# Fitting a minibinder to a glycine-rich protein surface

How does a binder grip a surface that offers few large side chains to hold? This site, on a Ysc84 actin-binding domain-containing protein from Pseudomonadota, consists largely of strands rich in glycine, alanine, serine and valine. A partner must contend with exposed backbone, small nonpolar patches and several positive charges.

Target sequence: MKAQPGNTRRLLMPTILGAALGLAACAGQPTRDETQARVDAAKVTLDNFVRDPDMTWFRQHVGQARAVLISPQIVQAGFIVGGSGGSAVLIARRDNAWAGPAFYRIAAGSVGLQAGAQASEMVALVMTEKGLNSLLSTTFKLGADVSVAAGPVGAGTGAPLNADMLVYTRSKGLYGGLNLDGTVISVDDGRNHAYYGVGTTPVDILVTRSVSNPHGQTLARVASNAVSGDPGDQ

The starting design is a helical minibinder of 78 residues: SEEKKRFQKRLANIKKKFLQTGDKDEYIKELMDFFDELEKYPIADALEMLSGNEDIQAMYAGFMGMTVEELIELAKKQ

This is the structural model for those sequences.
């Protein structure tokens, strides 16, 4: 005669109505299509900076960058207390080739923002190996872990070039010049996993290159063209 | 709604602490942790948990790679 073990631990199991909807919109589960759309947006953003007449210095110096961090949309909002949030991708140049993208998140806090929400495109030029290595960490803070400066705009300015990262923004509204103070950049594990596979890290993508995604080659091509293209006599 | 009230109170405390201390590092850390937990919920529930905080809704949409309008439209499809 065999006794059956009882079920003595019953946690409340919520009815997951969202599970019926989850293929495209699971909570906390990005899809491959969503990550591809982010990469496509980053391509457009990088091209927008390359073609912007006010970005002469950016064009002249993108070829010296070891990596390019691209955020198609950083949303800044707040009334008294607020901040900014955004997503980004990083592509890095090694061995005469571009690797990536690797996915990141951006957050910053602020006080005394203007009314309403504002959005910006952002591109950061990673100028040093220290800057690139910091981006391989899970989280790091601009200005604390690496030196950061707003990149100069316009023709021929002699800005100091000793910062680890140079940040450029293009506003999509009334507000320009996103405040970098207190900005934190962290790895977006969920989106790296959706694009490349479970357990993928920025080291796997950018350093060892043990994973790749052919979809990312179009972004790499835009970056390569920006470095080797003729921006005119700027 | 007990979860929604808990999240709304947590967000208010995060903002209050930042106003009192000026500690941007702690504010961002707590806010990122808050958003990580919020992502565990369906988007419609997350937006409702942020109701009355349109500034934080905009930041969350940016975190998700969308505008607020796009995020609201996605929530209607759930």
């Amino acid at each position: 005669m065999k006794a059956q073990p009882g079920n003595t631990r019953r946690l409340l199991m919520p009815t997951i109505l969202g599970a019926a909807l989850g293929l495209a919109a699971c909570a906390g589960q990005p899809t491959r299509d969503e990550t591809q759309a982010r990469v496509d947006a980053a391509k457009v953003t990088l091209d927008n900076f390359v073609r912007d007449p006010d970005m002469t210095w950016f064009r002249q110096h993108v070829g010296q960058a070891r990596a390019v961090l691209i955020s198609p949309q950083i949303v800044q909002a707040g009334f008294i207390v607020g901040g900014s949030g955004g997503s980004a991708v990083l592509i890095a140049r090694r061995d005469n080739a571009w690797a990536g993208p690797a996915f990141y998140r951006i957050a910053a806090g602020s006080v005394g923002l203007q009314a309403g929400a504002q959005a910006s495109e952002m591109v950061a030029l990673v100028m040093t190996e220290k800057g690139l290595n910091s981006l391989l960490s899970t989280t790091f803070k601009l200005g604390a872990d690496v030196s950061v400066a707003a990149g100069p705009v316009g023709a021929g300015t002699g800005a100091p070039l000793n910062a680890d990262m140079l940040v450029y923004t293009r506003s999509k509204g009334l507000y320009g010049g996103l405040n970098l103070d207190g900005t934190v950049i962290s790895v977006d594990d969920g989106r790296n996993h959706a694009y490349y596979g479970v357990g993928t890290t920025p080291v796997d993508i950018l350093v060892t290159r043990s994973v790749s995604n052919p979809h990312g080659q179009t972004l790499a091509r835009v970056a390569s063209n920006a470095v080797s293209g003729d921006p005119g006599d700027q | 709604s007990e979860e929604k009230k808990r999240f709304q109170k947590r967000l208010a405390n995060i903002k209050k602490k930042f106003l009192q201390t000026g500690d941007k590092d702690e504010y961002i850390k707590e806010l990122m942790d808050f958003f990580d937990e919020l992502e565990k919920y369906p988007i419609a529930d997350a937006l409702e948990m942020l109701s009355g905080n349109e500034d934080i809704q905009a930041m969350y949409a940016g975190f998700m790679g969308m505008t607020v309008e796009e995020l609201i439209e996605l929530a209607k499809k759930q």

All structures and binding outcomes here are computed predictions, not laboratory measurements. Each design is made from, and compared with, the working design, meaning the best so far. Mutations are always in the binder, and target residues are identified as such.

## Design 1

Q: Asp25, on helix 2, forms a salt bridge with target Lys141. In the loops, Tyr41 grazes target Ala27 and the Met66 backbone hydrogen-bonds to target Gln73. What does Asp25Ile + Tyr41Gly + Met66Ile do?

A: Predicted affinity falls. Ile25 lies against target Lys141 and Gly182 without pairing charges, Ile66 lacks the hydrogen bond, and Phe63 loses packing on target Gly85 and Ala107. Any of these losses could contribute.

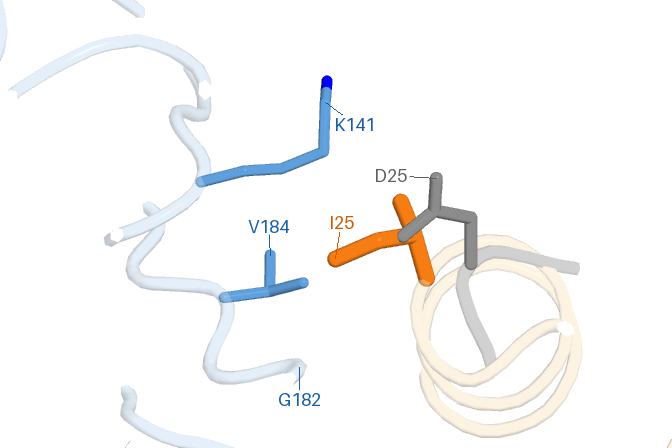
Asp25Ile near target Lys141, Gly182 and Val184, with the old side chain gray, the new one orange and the target blue. Here and below, any dashes link polar atoms that lie close in one sampled model; a bond that most other predictions lack is treated as absent in the text.

## Design 2

Q: Near Asp25 on helix 2, Ile28 covers target Ala107, Ala108, Gly109 and Val184, while Glu39 bonds backbone to backbone with target Gly28. How does Asp25Pro + Ile28Tyr + Glu39Arg fare?

A: The modelled interaction gets weaker. Tyr28 hydrogen-bonds to the backbone of target Gly109, but the binder shifts and Tyr27 lets go of target Val81 and Gly82. Pro25 cannot form the salt bridge, and Arg39 sits close to target Arg191, which probably repels it.

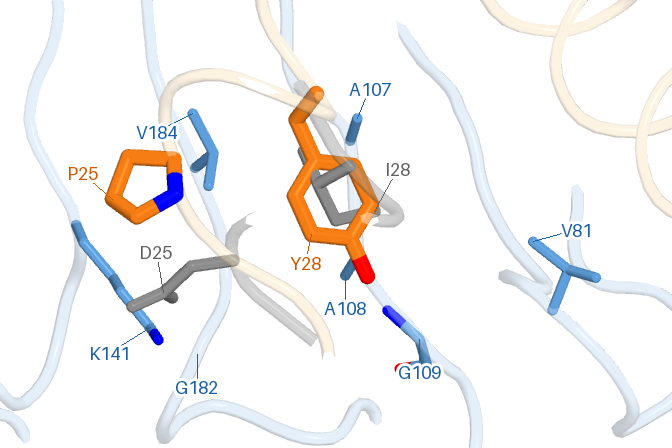
Ile28Tyr + Asp25Pro with target Ala107, Gly109, Lys141 and Val184.

## Design 3

Q: Phe18 and Leu19 of helix 1 join Tyr27 of helix 2 around target Val81. Tyr27 also hydrogen-bonds to the backbone of target Gly82, as Glu39 does to target Gly28. What follows from Phe18Asn + Leu19Phe + Tyr27Arg + Glu39Gln?

A: Predicted affinity falls sharply, and the binder cannot be placed reliably. Disruption of the nonpolar cluster is plausible, though no single mutation can be blamed.

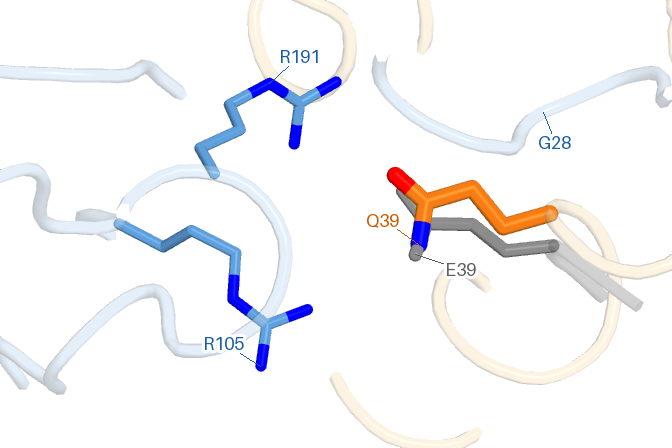
Glu39Gln with target Gly28, Arg105 and Arg191.

## Design 4

Q: Phe18 rests on target Val81, Ser110 and Val111, and Asp25 pairs with target Lys141. Gly62, on helix 4, skims a patch that includes target Gly85, Gly86 and Ser87. What is the effect of Phe18Glu + Asp25Gln + Gly62Thr?

A: The modelled interaction weakens, and no dependable binding geometry emerges. Glutamine removes a charge pair, and threonine may be too bulky where helix 4 approaches the strand.

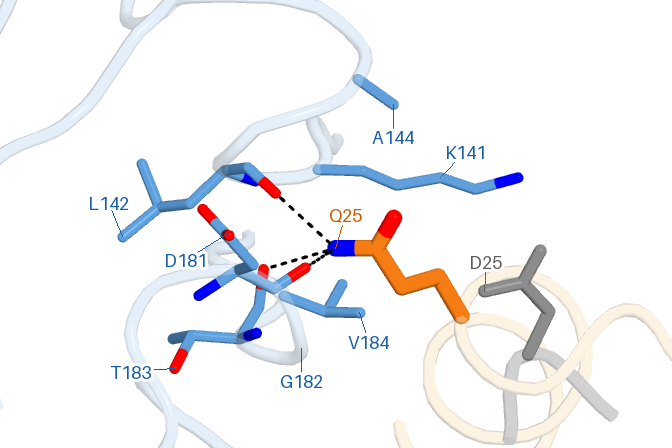
Asp25Gln with target Lys141, Asp181 and Val184.

## Design 5

Q: On helix 4, Ala58 brushes target Val75, Ala77 and Ala117, while Phe63 lies on target Gly85, Arg105 and Ala107. What happens when they change along with positions 18 and 25, in Phe18Ala + Asp25Asn + Ala58Phe + Phe63Tyr?

A: Predicted affinity is about unchanged, and the mutations are not kept. Ala18 makes little contact, Asn25 hydrogen-bonds to target Lys141, and Tyr63 still meets target Arg105 and Ala107. New bonds from the binder's backbone to target Arg38 and Arg191 may offset the lost packing.

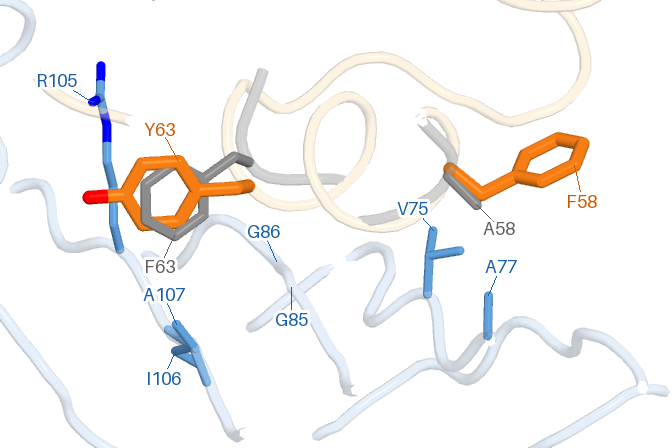
Phe63Tyr + Ala58Phe with target Val75, Ala77, Arg105 and Ala107.

## Design 6

Q: Along helix 4, Asp55 contacts target Ala77 and Gly78, and Met59 lies across target Gly83 and Ser84. Tyr41 and Gly62 touch the target only lightly. What comes of Tyr41Trp + Asp55Ser + Met59Ser + Gly62Thr?

A: The modelled interaction gets much weaker, leaving the binder's position uncertain. Serine probably cannot cover the flat strand as methionine does, and Thr62 may again crowd it.

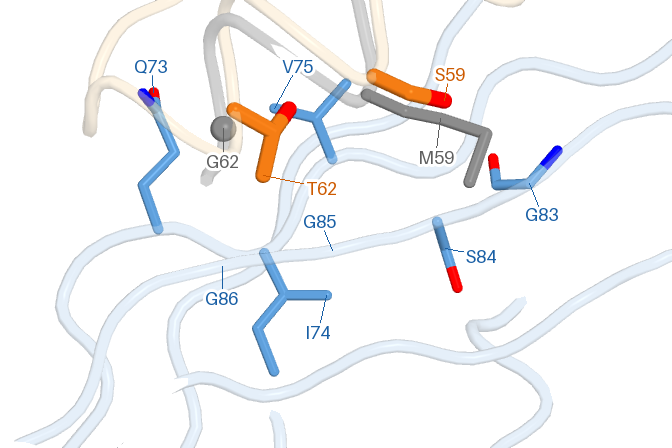
Gly62Thr + Met59Ser with target Val75, Gly83, Ser84 and Gly85.

## Design 7

Q: Lys24 grazes target Gly109 and Asp181, and Pro42 grazes target Ala27. The backbones of Glu39 and Met66 bond to target Gly28 and Gln73, respectively. How does Lys24Asn + Glu39Trp + Pro42Trp + Met66Asp compare?

A: Predicted affinity falls. The binder moves, Asn24 hydrogen-bonds to the backbone of target Gly109, and Trp39 spreads over target Gly28, Gln29, Pro30 and Arg191. These added contacts do not explain the decline.

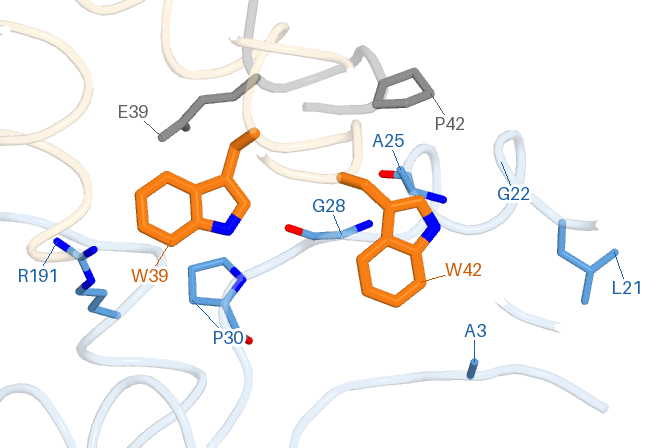
Glu39Trp + Pro42Trp with target Leu21, Gly28, Pro30 and Arg191.

## Design 8

Q: Tyr27 bonds to target Gly82, and Asp36 forms a salt bridge with target Arg105, which Phe63 also touches. The Met64 backbone bonds to target Arg38. What does Tyr27Phe + Asp36Glu + Phe63Asp + Met64Arg do?

A: There is a large fall in predicted affinity, with no trustworthy placement. Possible causes include losing the tyrosine hydroxyl, forcing a carboxylate into a packed spot, and bringing Arg64 near the target's arginines.

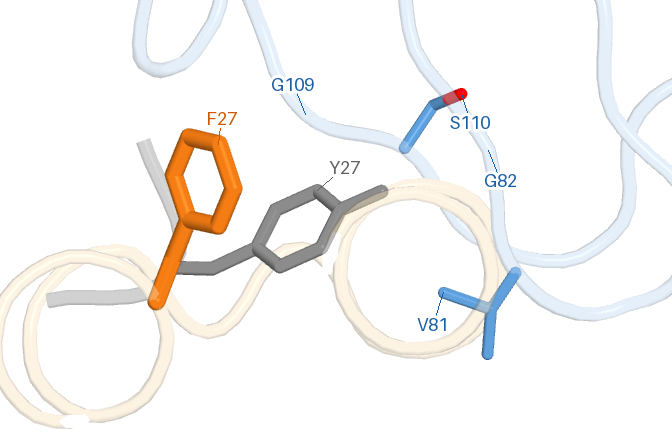
Tyr27Phe laid onto the earlier design's pose, with target Val81, Gly82 and Gly109.

## Design 9

Q: Lys15, on helix 1, leans on target Val81, Asp25 pairs with target Lys141, and Glu39 bonds to target Gly28. What results from Lys15Tyr + Asp25Glu + Glu39Phe?

A: The modelled interaction gets weaker. Tyr15 and Glu25 preserve their predecessors' contacts, whereas Phe39 trades the backbone bond for packing against target Arg105. That trade is a plausible cause.

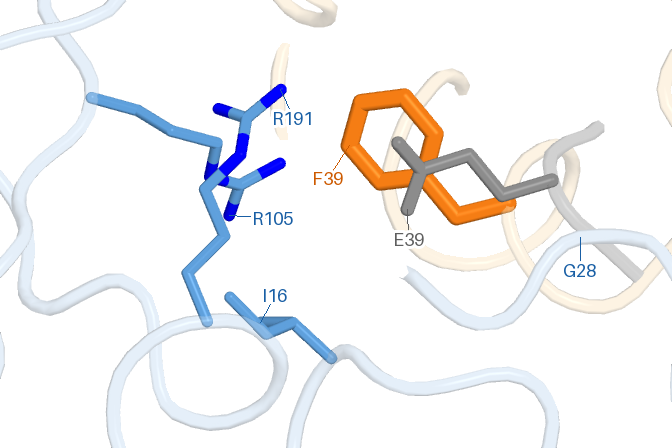
Glu39Phe with target Gly28, Arg105 and Arg191.

## Design 10

Q: Tyr27 meets target Val81, Gly82 and Gly109, Asp36 and Phe63 both meet target Arg105, and loop residue Ser51 has no lasting contact. How does Tyr27Phe + Asp36Glu + Ser51Ala + Phe63Asp fare?

A: Predicted affinity falls steeply, and the bound arrangement is unresolved. Met64 is intact here, so suspicion moves to the three mutations shared with design 8, whose effects cannot be separated.

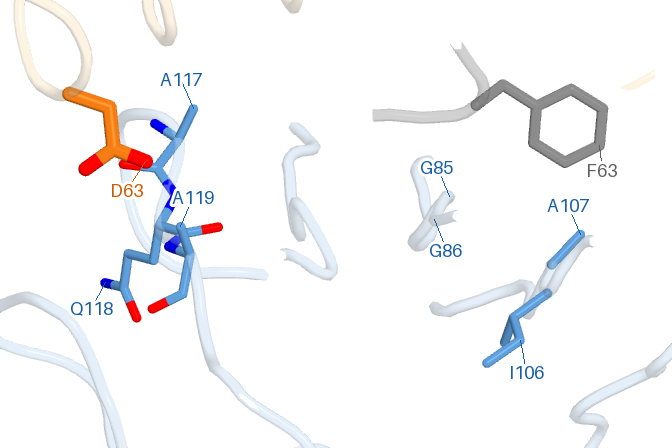
Phe63Asp laid onto the earlier design's pose, with target Gly85, Ala107 and Ala119.

## Design 11

Q: Phe18 covers the patch around target Val81, Asp25 pairs with target Lys141, and Ala58 just reaches target Val75 and Ala77. What follows from Phe18Ser + Asp25Leu + Ala58Thr?

A: The result is a weaker modelled interaction. Thr58 settles against target Val75 and Ala77, but the salt bridge disappears and Tyr27 loses its hold on target Gly82 and Gly109. Those losses may outweigh the gain.

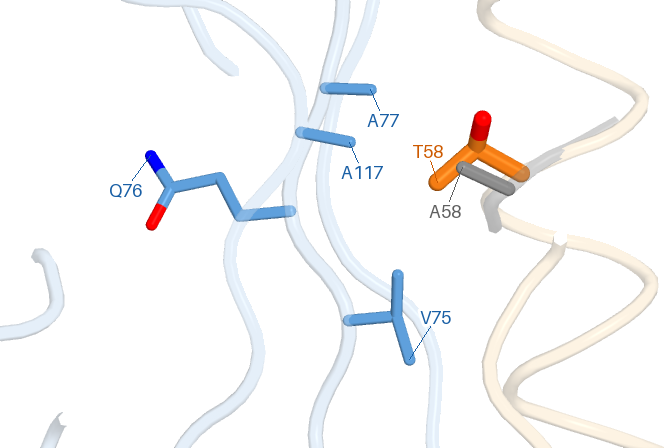
Ala58Thr with target Val75, Gln76, Ala77 and Ala117.

## Design 12

Q: Met32, on helix 2, touches target Ala107, while Ile43, on helix 3, has no stable partner. Phe63 lies on target Gly85, Arg105 and Ala107, and the Met64 backbone bonds to target Arg38. What is the effect of Met32Phe + Ile43Tyr + Phe63Val + Met64Gln?

A: Predicted affinity rises, and this becomes the working design. Phe32 spans target Arg105, Ala107 and Ser186, while the smaller Val63 retains target Gly85 and Arg105. Gln64 keeps the backbone bond and adds a hydrogen bond to target Arg191. Tyr43 makes no consistent contact. A flat ring probably suits the shallow strand surface, and an amide the nearby arginine, but neither is tested alone.

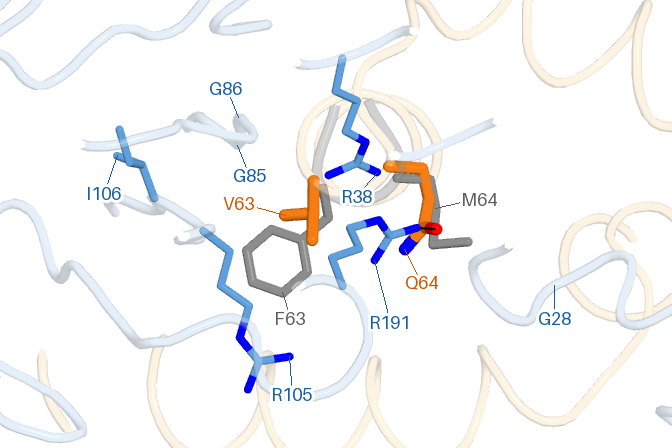
Phe63Val + Met64Gln with target Arg38, Gly85, Arg105 and Arg191.

## Design 13

Q: Tyr27 still bonds to target Gly82, and the Glu39 backbone now bonds to target Gln29. Val63 sits on target Gly85 and Arg105, and Glu70, on helix 5, brushes target Gln73. What does Tyr27Lys + Glu39Val + Val63Tyr + Glu70Lys do?

A: The modelled interaction gets far weaker, with no credible docking. Tyr63 is tolerated in design 5, which points toward the other mutations, although it might now compete with Phe32 for space.

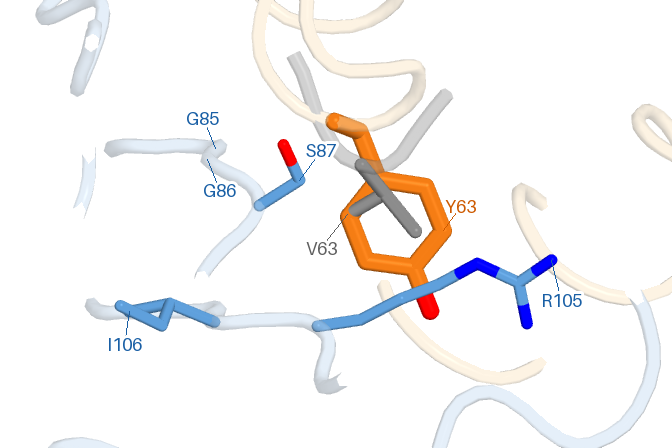
Val63Tyr with target Gly85, Ser87 and Arg105.

## Design 14

Q: Ile28 fits against target Ala107, Ala108 and Val184. In the loops, Pro42 skims target Ala27 and Gly28, and Met66 skims target Gln73 and Val75. How does Ile28Phe + Pro42Tyr + Met66Tyr compare?

A: Predicted affinity falls a long way. Phe28 adds contact with target Gly109, and Tyr42 with target Ala27. However, Phe18 leaves target Ser110, Tyr27 leaves target Gly109, and Glu39 loses its backbone pairing with target Gln29. As in design 2, a ring at position 28 may displace its neighbours.

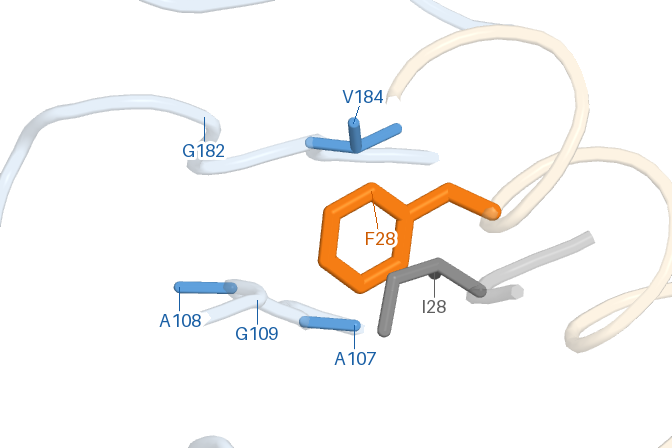
Ile28Phe with target Ala107, Ala108, Gly109 and Val184.

## Design 15

Q: Phe18 covers target Val81, Gly109, Ser110 and Val111. Lys24, on helix 2, only grazes target Gly109, and Asp55 rests on target Gly78. What comes of Phe18Arg + Lys24Trp + Asp55Ala?

A: The modelled interaction gets stronger, and all three mutations join the working design. The binder shifts, with Trp24 lying across target Gly109, Ser110 and Val111, Ala55 meeting target Gly82, and Ala58 pressing on target Gln76 and Ala77. Lys15, Leu19 and Tyr27 stop packing against target Val81, which Arg18 scarcely reaches. Tryptophan seems to take over much of Phe18's role, and alanine may let helix 4 sit closer, though their shares are unknown.

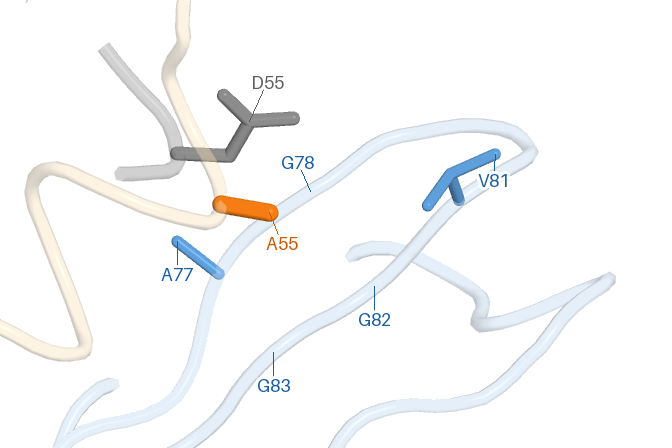
Asp55Ala with target Ala77, Gly78 and Gly82.

## Design 16

Q: Phe32 covers target Arg105, Ile106, Ala107 and Ser186, and Tyr43 now lies on target Ala27 and Gly28. Gly62 bonds backbone to backbone with target Ser87, and Val68, on helix 5, brushes target Val75. What results from Phe32Ile + Tyr43Arg + Gly62Asn + Val68Asn?

A: Predicted affinity drops heavily, and the mutations are discarded. No reliable complex emerges, but removing two packed rings and enlarging a glycine beside the target's backbone could each do harm.

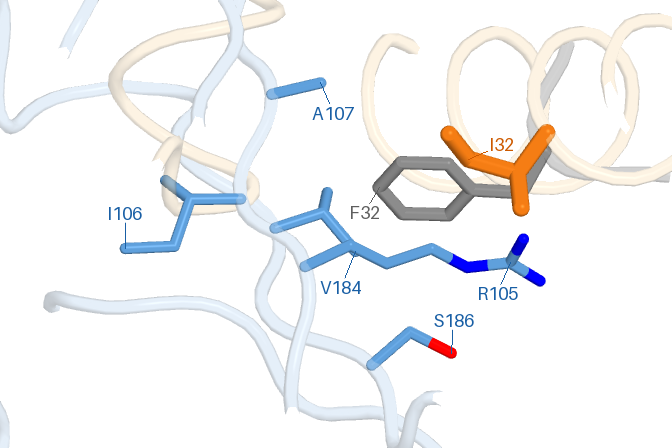
Phe32Ile laid onto the earlier design's pose, with target Arg105, Ala107 and Ser186.

## The resulting binder

Design 15 is the best overall, with a confidently modelled interface and far higher predicted affinity than the start. It carries Phe18Arg + Lys24Trp + Met32Phe + Ile43Tyr + Asp55Ala + Phe63Val + Met64Gln.

Final sequence: SEEKKRFQKRLANIKKKRLQTGDWDEYIKELFDFFDELEKYPYADALEMLSGNEAIQAMYAGVQGMTVEELIELAKKQ

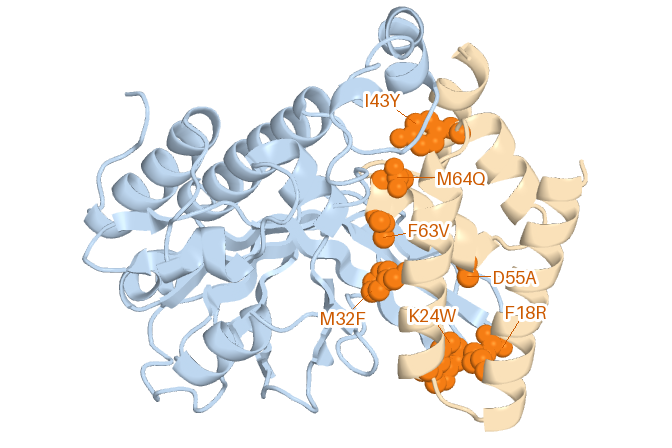
The final complex, with the target pale blue, the binder pale orange and side chains that differ from the start as orange spheres.

## What this target wants

The predictions favor nonpolar cover from helix 2: tryptophan at 24 over target Gly109 to Val111, isoleucine at 28 against target Ala107 and Val184, and phenylalanine at 32 over target Arg105 to Ala107. Nearby, Tyr43 covers target Ala27 and Gly28. Acidic Asp25, Asp36 and Glu39 pair with target Lys141, Arg105 and Arg191, respectively.

On helix 4, they favor small residues at 55, 58 and 62, methionine at 59 across target Gly83 and Ser84, an uncharged packing residue at 63, and glutamine at 64 to bond with target Arg191.

They disfavor designs with rings at 28, nonpolar residues at 25, aspartate at 63, or replacements of Glu39 or Gly62. Every design that replaces Tyr27 also fares much worse, although it is not a main contact in the final complex. Because the mutations always come in groups, each of these preferences is an inference.